Q: The target is a DUF4087 domain-containing protein from Pseudomonadota.

Target sequence: MTNPFVVLLGLGMALATSVADAQGAVEKRCGWLKNPTPANFSLVDRSGEWTISEQGGYQAPGIDNMPDMTTKGWVVTNAGEHGYGCACLDVQVDEKSRLVTRLVSAQPLPLRRCKLDPKLPPP

Starting nanobody, numbered sequentially along the chain: ELQLVESGGGLVQAGGSLTVSCAASGRTFSNFIMGWSRQAPGKERELVAGINNDGITLYADTVKGRFTISRDNAKNTLYLQMNSLKPEDTAMYYCAAEEYTDWDDEFDYWGQGTQVTVSG

Structure prediction before any mutation:
């Protein structure tokens, strides 16, 4: 369940305003979507790792609209279907902080797309 | 456009071996991620094996340890060595290709297929 005292009021105030200043165009980014533990999401594409959310911390605007990414090629590595998969996300990012600053949409893809991409690291 | 032609299919007894080949032409072969898919009667097409230009491979769980995918970029040819064949490996085998920059669910290019039938 969500933390009822999640200092969201304090953290949300500081984080939301700082990150929003660096918005760019919506970009399609594809690679490894990783959710190894509750509330920790990142995307590893060819240019590196982008933080989508951290437990008890940053939460990208739009993350609640993420569809069920476990429907195609998802590899479970932990309890509660936590793991990783191949995906394309439509996002805005901040290059300095390596944060996803808006998650517009997400599409799961077959594992071959990431596993056989020569410019992606292993998951 | 890239053209793919499979060959080498046929009838083989259970436990036997067979190599199927795919000749590519029309485009630079080394720019493509290559794969073998198969479709048995009444079943959906499934990816059997994939290989990129660096030799990184992927196999379906049902064929791991029995099948080997390989490519020869100088000859523009993709291979699938199938060992320890089972009746459930009976299917039409298709060569497929996609550029590594294409991010969708489907391979872009397909051959006509070669039939592999495993009896016994």
């Amino acid at each position: 369940m969500t933390n009822p005292f999640v200092v969201l009021l304090g953290l949300g105030m500081a984080l939301a305003t700082s990150v929003a200043d660096a918005q760019g165009a919506v970009e399609k980014r594809c690679g490894w979507l990783k959710n190894p533990t509750p509330a920790n999401f990142s995307l590893v594409d060819r240019s590196g790792e982008w933080t989508i959310s951290e437990q008890g911390g940053y939460q990208a605007p739009g993350i609640d609209n993420m569809p069920d990414m476990t429907t195609k090629g998802w590899v479970v590595t932990n309890a509660g279907e936590h793991g990783y998969g191949c995906a394309c996300l439509d996002v805005q990012v901040d290059e300095k902080s390596r944060l996803v600053t808006r998650l517009v949409s997400a599409q799961p893809l077959p594992l071959r797309r990431c596993k056989l991409d020569p410019k992606l690291p292993p998951p | 456009e890239l053209q793919l032609v499979e060959s080498g299919g046929g009838l083989v007894q259970a436990g036997g071996s067979l190599t199927v080949s795919c000749a590519a032409s029309g485009r630079t072969f080394s720019n493509f991620i290559m794969g073998w898919s198969r479709q048995a009667p009444g079943k959906e097409r499934e990816l059997v094996a994939g290989i990129n230009n660096d030799g990184i491979t992927l196999y379906a769980d049902t064929v791991k340890g029995r099948f080997t995918i390989s490519r020869d970029n100088a000859k523009n040819t993709l291979y699938l060595q199938m060992n320890s064949l089972k009746p459930e490996d009976t299917a039409m085998y298709y060569c497929a290709a996609e550029e590594y920059t294409d991010w969708d669910d489907e391979f872009d290019y397909w051959g006509q297929g070669t039939q592999v039938t495993v009896s016994g």

A: All structures and binding outcomes here are computed predictions; none is measured.

Q: The first candidate combines I33F and E98L. The binder's Ile33, in CDR1, rests against target Leu116, while Glu98 in CDR3 forms salt bridges with target Arg112 and Arg113. What happens?

A: It ranks far lower than the starting design, which remains the baseline. No reliable binding arrangement emerges. Removing a negative charge beside the arginines may hurt, as may crowding the leucine with a ring, but the effects cannot be separated.

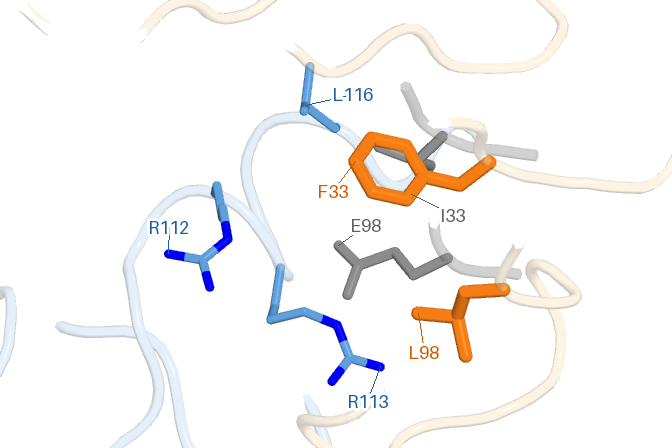
I33F and E98L near target Arg112, Arg113 and Leu116, with old side chains gray, new ones orange and target residues blue. In every panel, a dashed line is a polar contact in that particular model; only those that persist from model to model count as bonds in the text.

Q: What about D104W? Asp104 in CDR3 hydrogen-bonds through its backbone to target Arg113.

A: This comes out behind in the prediction, and the binder's placement is uncertain. Tryptophan has the same backbone groups, so the cause may be its bulk or the lost charge.

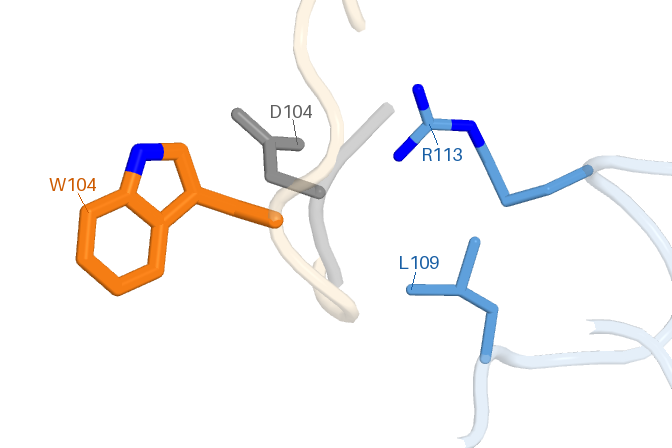
D104W beside target Leu109 and Arg113.

Q: Next door in CDR3, Trp103 lies against target Cys30, Cys88, Leu109, Arg113 and Cys114. How does W103L fare?

A: It ranks lower, with no dependable model of the complex. Leucine is hydrophobic too, but probably cannot cover this largely nonpolar patch as a broad aromatic ring does.

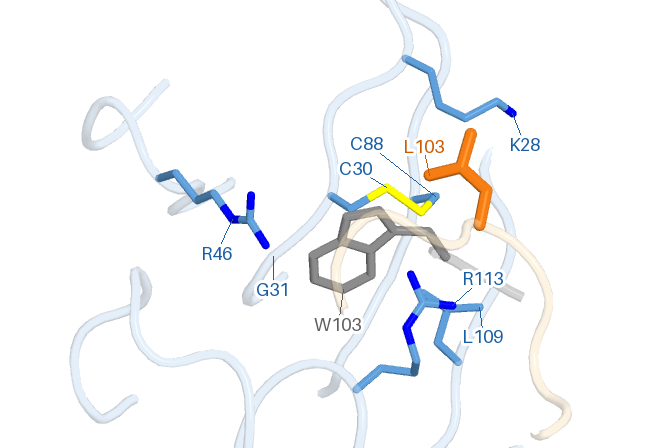
W103L among target Cys30, Cys88, Leu109 and Arg113.

Q: Suppose D104W is paired with I51M. Asp104 has that backbone bond, and Ile51 in CDR2 only grazes target Leu116.

A: The pair falls behind the baseline, again without a clear placement. D104W alone also ranks lower, so it could account for this; methionine's own effect is unknown.

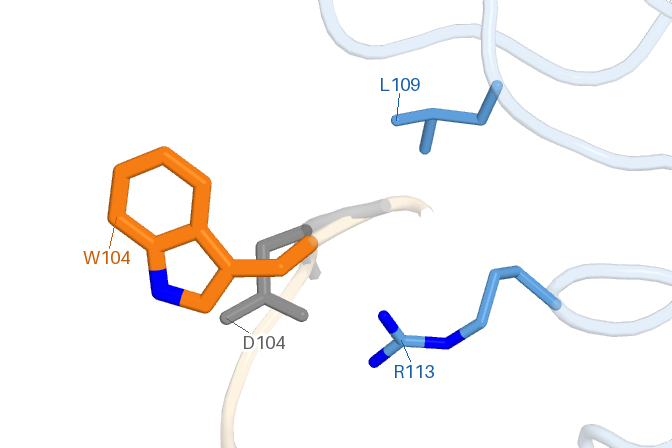
D104W, from the paired substitution, with target Leu109 and Arg113.

Q: Asp105 in CDR3 makes a salt bridge with target Lys72 and a backbone hydrogen bond to target Arg112. What does D105E do?

A: The modelled interface improves, and this becomes the baseline. Glu105 keeps both interactions, hydrogen-bonds to target Gln107 and touches target Pro110, although binder Tyr100 loses contact with target Lys119. The extra methylene group probably gives the same charge a more useful reach.

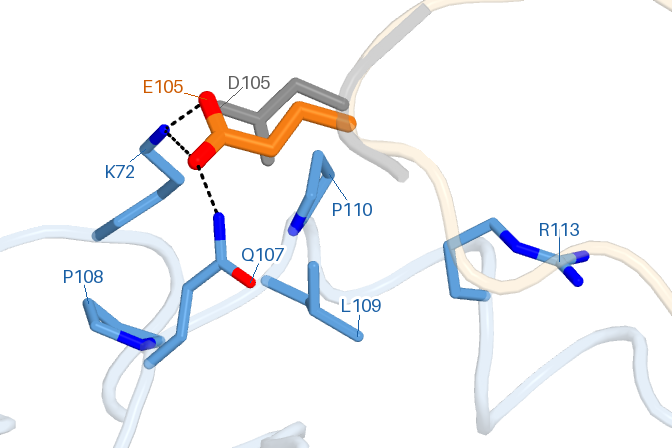
D105E with target Lys72, Gln107 and Pro110.

Q: And T101D? Thr101 in CDR3 has only marginal contact with target Arg113.

A: It ranks higher and is carried forward. Asp101 forms a salt bridge with target Arg46, and binder Glu105 now also packs against target Lys72. The likely gain is that a nearly idle position now pairs with a positive charge.

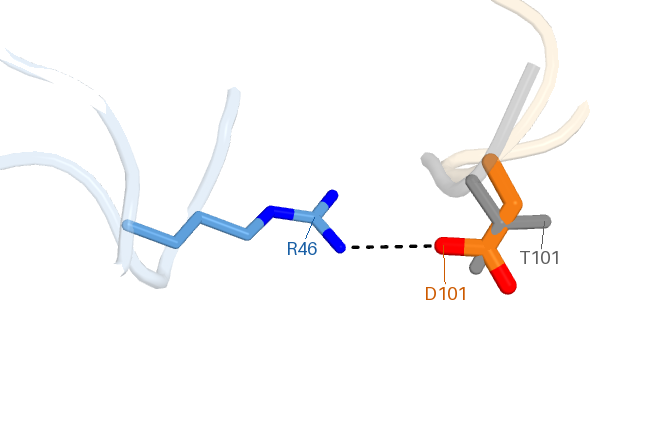
T101D beside target Arg46.

Q: In CDR2, Asp54 scarcely reaches target Pro118. Does D54L matter?

A: The ranking is essentially unchanged, so the baseline stays. Leu54 does settle against the proline ring, a reasonable nonpolar match, but apparently too little to matter here.

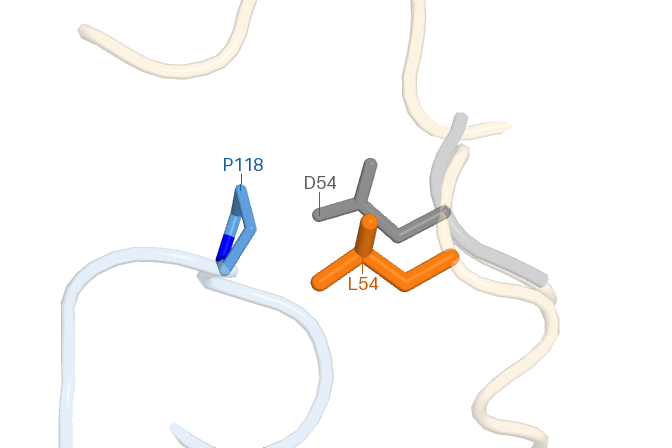
D54L beside target Pro118.

Q: Also in CDR2, Leu58 currently touches target Arg112 and Lys115. What follows from L58I?

A: The candidate comes out about level and is not kept. Ile58 retains those contacts and adds target Leu116. Both side chains are hydrophobic and equal in size, so they probably serve this target helix similarly.

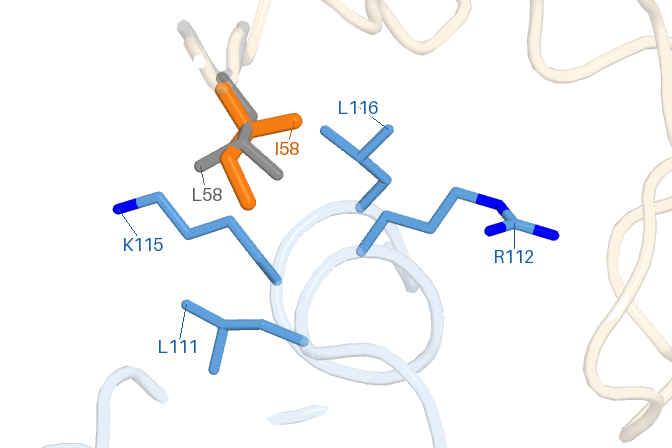
L58I with target Arg112, Lys115 and Leu116.

Q: Asp102 in CDR3 makes a backbone hydrogen bond to target Arg113. How about D102F?

A: The modelled interface deteriorates. Phe102 preserves the bond, and binder Leu58 gains contact with target Leu116, so the contacts do not explain the drop. Losing a negative charge near a basic surface may contribute.

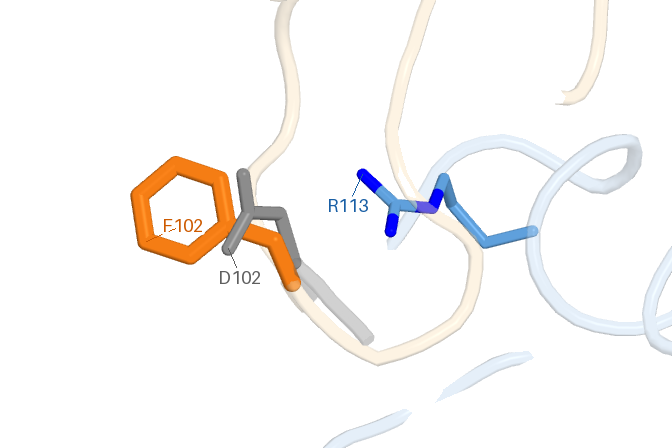
D102F beside target Arg113.

Q: Next come I51L and E98D together. Binder Ile51 skims target Leu116, while binder Glu98 packs against and forms salt bridges with target Arg112 and Arg113.

A: They rank about even with the baseline, which stands. Leu51 remains peripheral, and Asp98 keeps the salt bridges while losing the packing against Arg112. This suggests that a shorter acid is tolerated at position 98.

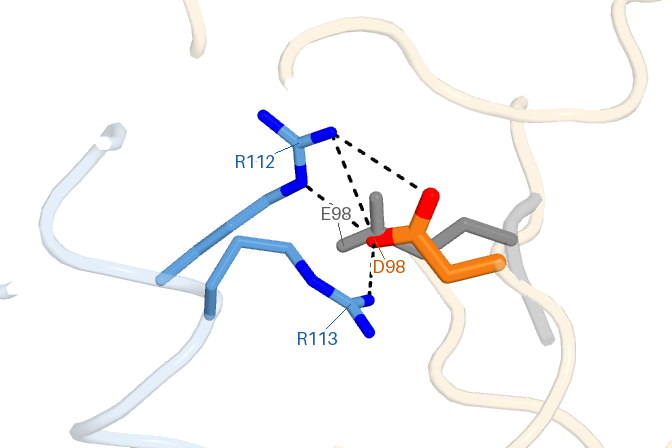
E98D with target Arg112 and Arg113.

Q: What of D101G with D102S? Binder Asp101 pairs with target Arg46, and binder Asp102 has its backbone bond to target Arg113.

A: That candidate ranks lower. Ser102 keeps the backbone bond, but Gly101 hardly meets Arg46. The missing salt bridge is a plausible cause, though the lost charge at 102 or glycine's flexibility could also matter.

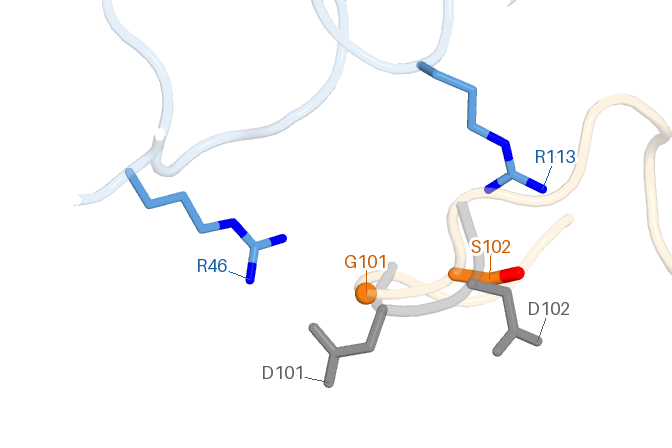
D101G and D102S with target Arg46 and Arg113.

Q: Now D102F is combined with Y100V. In the baseline, both CDR3 residues hydrogen-bond through their backbones to target Arg113, and Tyr100 also leans on target Pro118.

A: The pair comes out ahead in the prediction, and both substitutions are kept. Those contacts persist, and Val100 adds a backbone bond to target Arg46. Elsewhere, binder Leu58 gains target Leu116, binder Glu98 loses target Arg113, and binder Glu105 loses its packing against target Lys72. Since D102F alone ranks lower, the gain appears to depend on valine, whose compact, branched side chain may seat the loop differently.

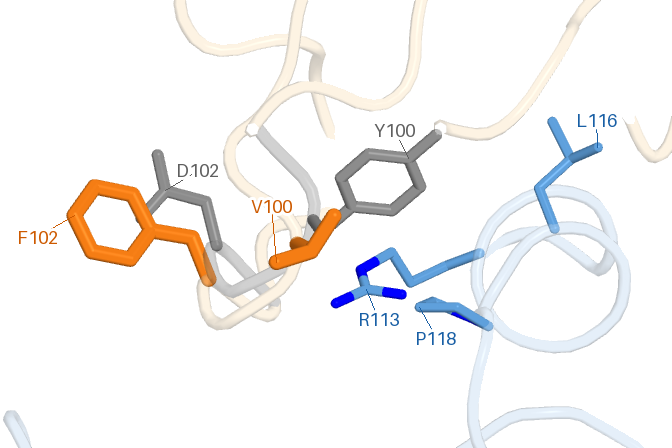
Y100V and D102F with target Arg113, Leu116 and Pro118.

Q: How do W103T and F107T fare together? Binder Trp103 now covers target Cys30, Cys88, Leu109, Arg113, Asp117 and Leu120, and Phe107 in CDR3 lies against target Arg112.

A: They rank far lower, and the complex cannot be modelled with confidence. Small, polar threonines probably cannot replace the surface the rings supply, though the loss cannot be apportioned between them.

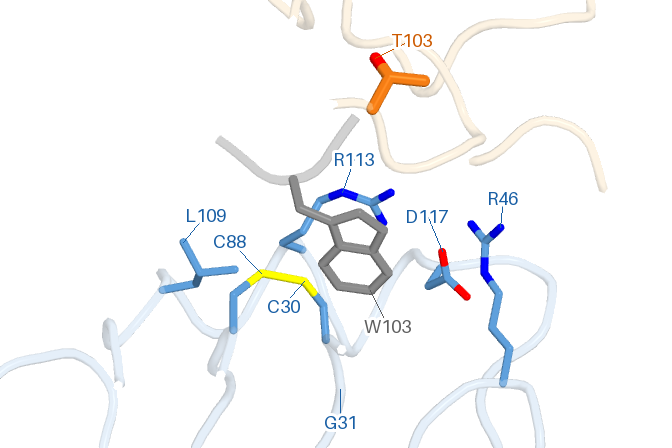
W103T, with the variant laid onto the earlier design's pose, near target Cys30, Cys88, Leu109 and Arg113.

Q: Asn53 in CDR2 just brushes target Pro118. What is the prediction for N53F?

A: It comes out far behind. Phe53 finds no consistent target contact. Other binder residues even gain some, including Glu98's salt bridge to target Arg113, so the contacts leave the result unexplained. A bulky ring might disturb the shape of CDR2.

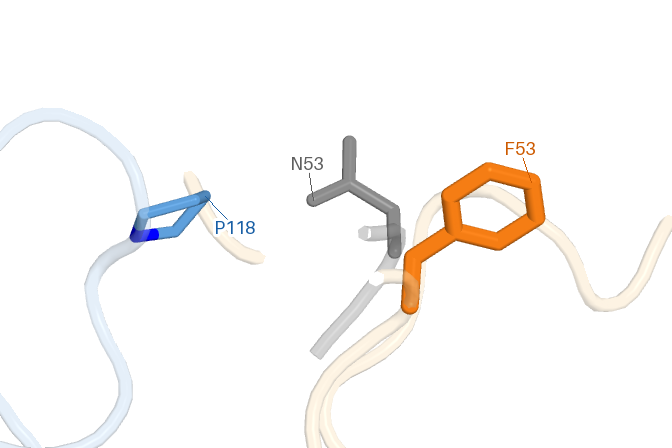
N53F near target Pro118.

Q: What does L58I do on the present baseline, where binder Leu58 touches target Arg112 and Leu116?

A: Again the ranking hardly moves, and leucine stays. Ile58 adds target Lys115 to those contacts, apparently too small a difference by itself.

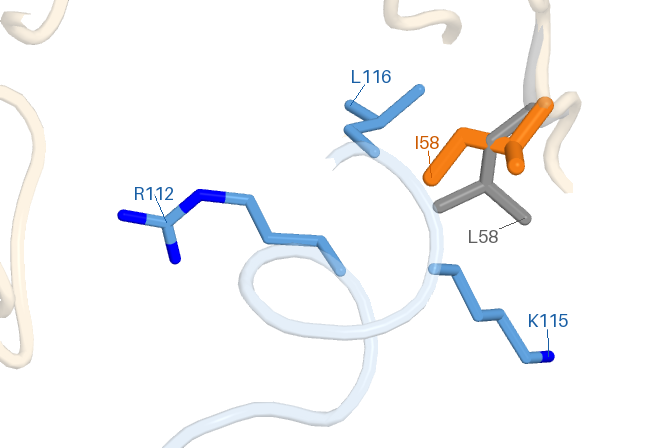
L58I alongside target Arg112, Lys115 and Leu116.

Q: And D54L with L58I? Binder Asp54 is still at the fringe of target Pro118, with binder Leu58 against target Arg112 and Leu116.

A: Together they rank higher and enter the baseline. Leu54 rests on Pro118, while Ile58 spans target Arg112, Lys115 and Leu116. Small packing gains may add up. However, the only result for D54L alone comes from an earlier baseline, so it could be responsible by itself here.

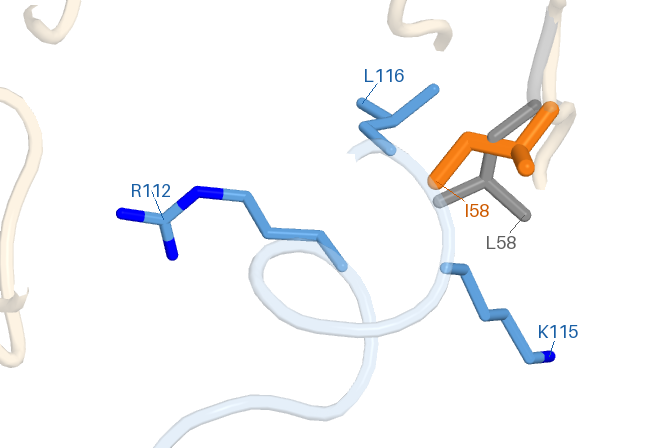
L58I, from the paired substitution, with target Arg112, Lys115 and Leu116.

Q: Consider F102G with W103Y. Binder Phe102 has the backbone bond to target Arg113, and binder Trp103 covers the patch around target Cys30, Cys88 and Leu109.

A: The prediction is roughly a tie, so the baseline holds. Gly102 keeps the bond. Tyr103 covers most of the patch, losing target Leu120 but hydrogen-bonding to target Asp117. Binder Glu99 also gains a backbone bond to Arg113. It seems another aromatic can serve at 103, and that the ring at 102 is dispensable in this combination.

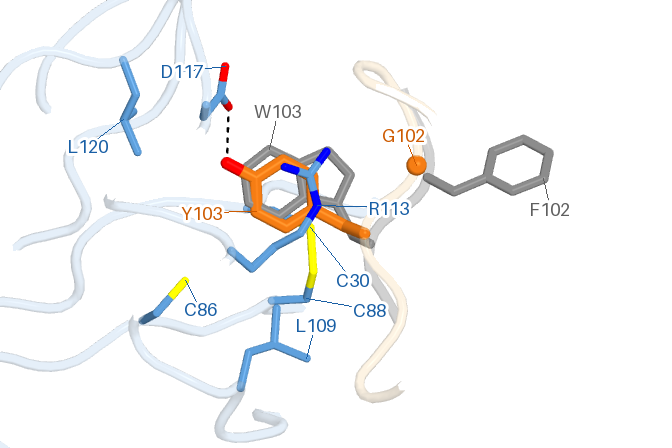
F102G and W103Y with target Cys30, Cys88, Leu109, Arg113 and Asp117.

Q: What about F107L, where the binder's phenylalanine lies against target Arg112?

A: The modelled interface deteriorates sharply. Leu107 holds no stable contact, binder Val100 and Phe102 lose their backbone bonds to target Arg113, and binder Trp103 loses target Cys88. New contacts with target Pro118 and Lys119 do not compensate. The flat ring against the arginine probably helps hold CDR3 in position.

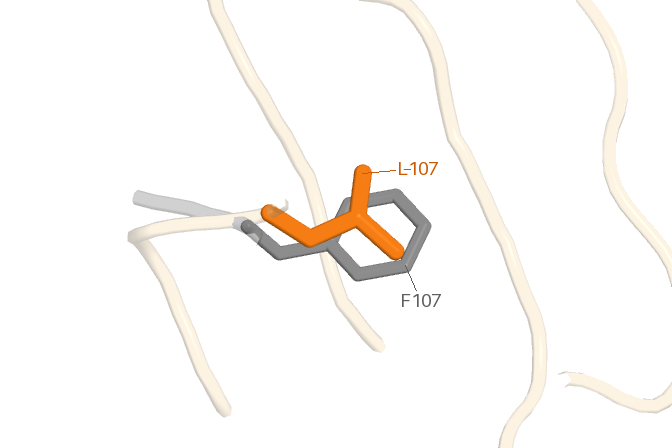
F107L, with the old binder laid onto the new pose and no target residue close enough to draw.

Q: Which design is best overall?

A: The one carrying D54L, L58I, Y100V, T101D, D102F and D105E. It ranks far higher than the start, and its interface is predicted with confidence.

Its sequence: ELQLVESGGGLVQAGGSLTVSCAASGRTFSNFIMGWSRQAPGKERELVAGINNLGITIYADTVKGRFTISRDNAKNTLYLQMNSLKPEDTAMYYCAAEEVDFWDEEFDYWGQGTQVTVSG

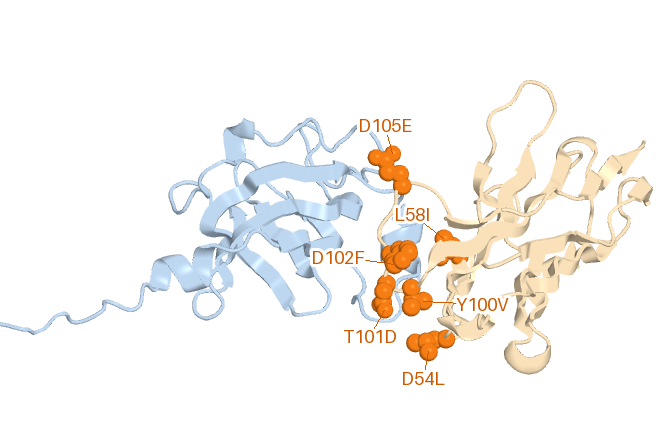
The whole final complex, with the target pale blue, the binder pale orange and side chains that differ from the start as orange spheres.

Q: What does this target want from a binder?

A: The predictions favor aromatic side chains in CDR3: tryptophan, or possibly tyrosine, at 103 over target Cys30, Cys88 and Leu109, and phenylalanine at 107 against target Arg112. Around these, they favor acids facing the target's basic residues, with binder position 98 toward Arg112, aspartate at 101 toward Arg46, and glutamate at 105 toward Lys72. Binder positions 100 and 102 bond through their backbones to target Arg113, and valine with phenylalanine is favored there as a pair.

The target's helix and nearby Pro118 suit aliphatic packing from binder Ile33, framework Leu47, Leu54 and Ile58, while binder Asn52 hydrogen-bonds to the backbone of target Leu116.

The predictions disfavor nonaromatic replacements at binder positions 103 and 107, phenylalanine at 53, tryptophan at 104, D102F alone, and the paired substitutions that remove the acid at 98 or 101.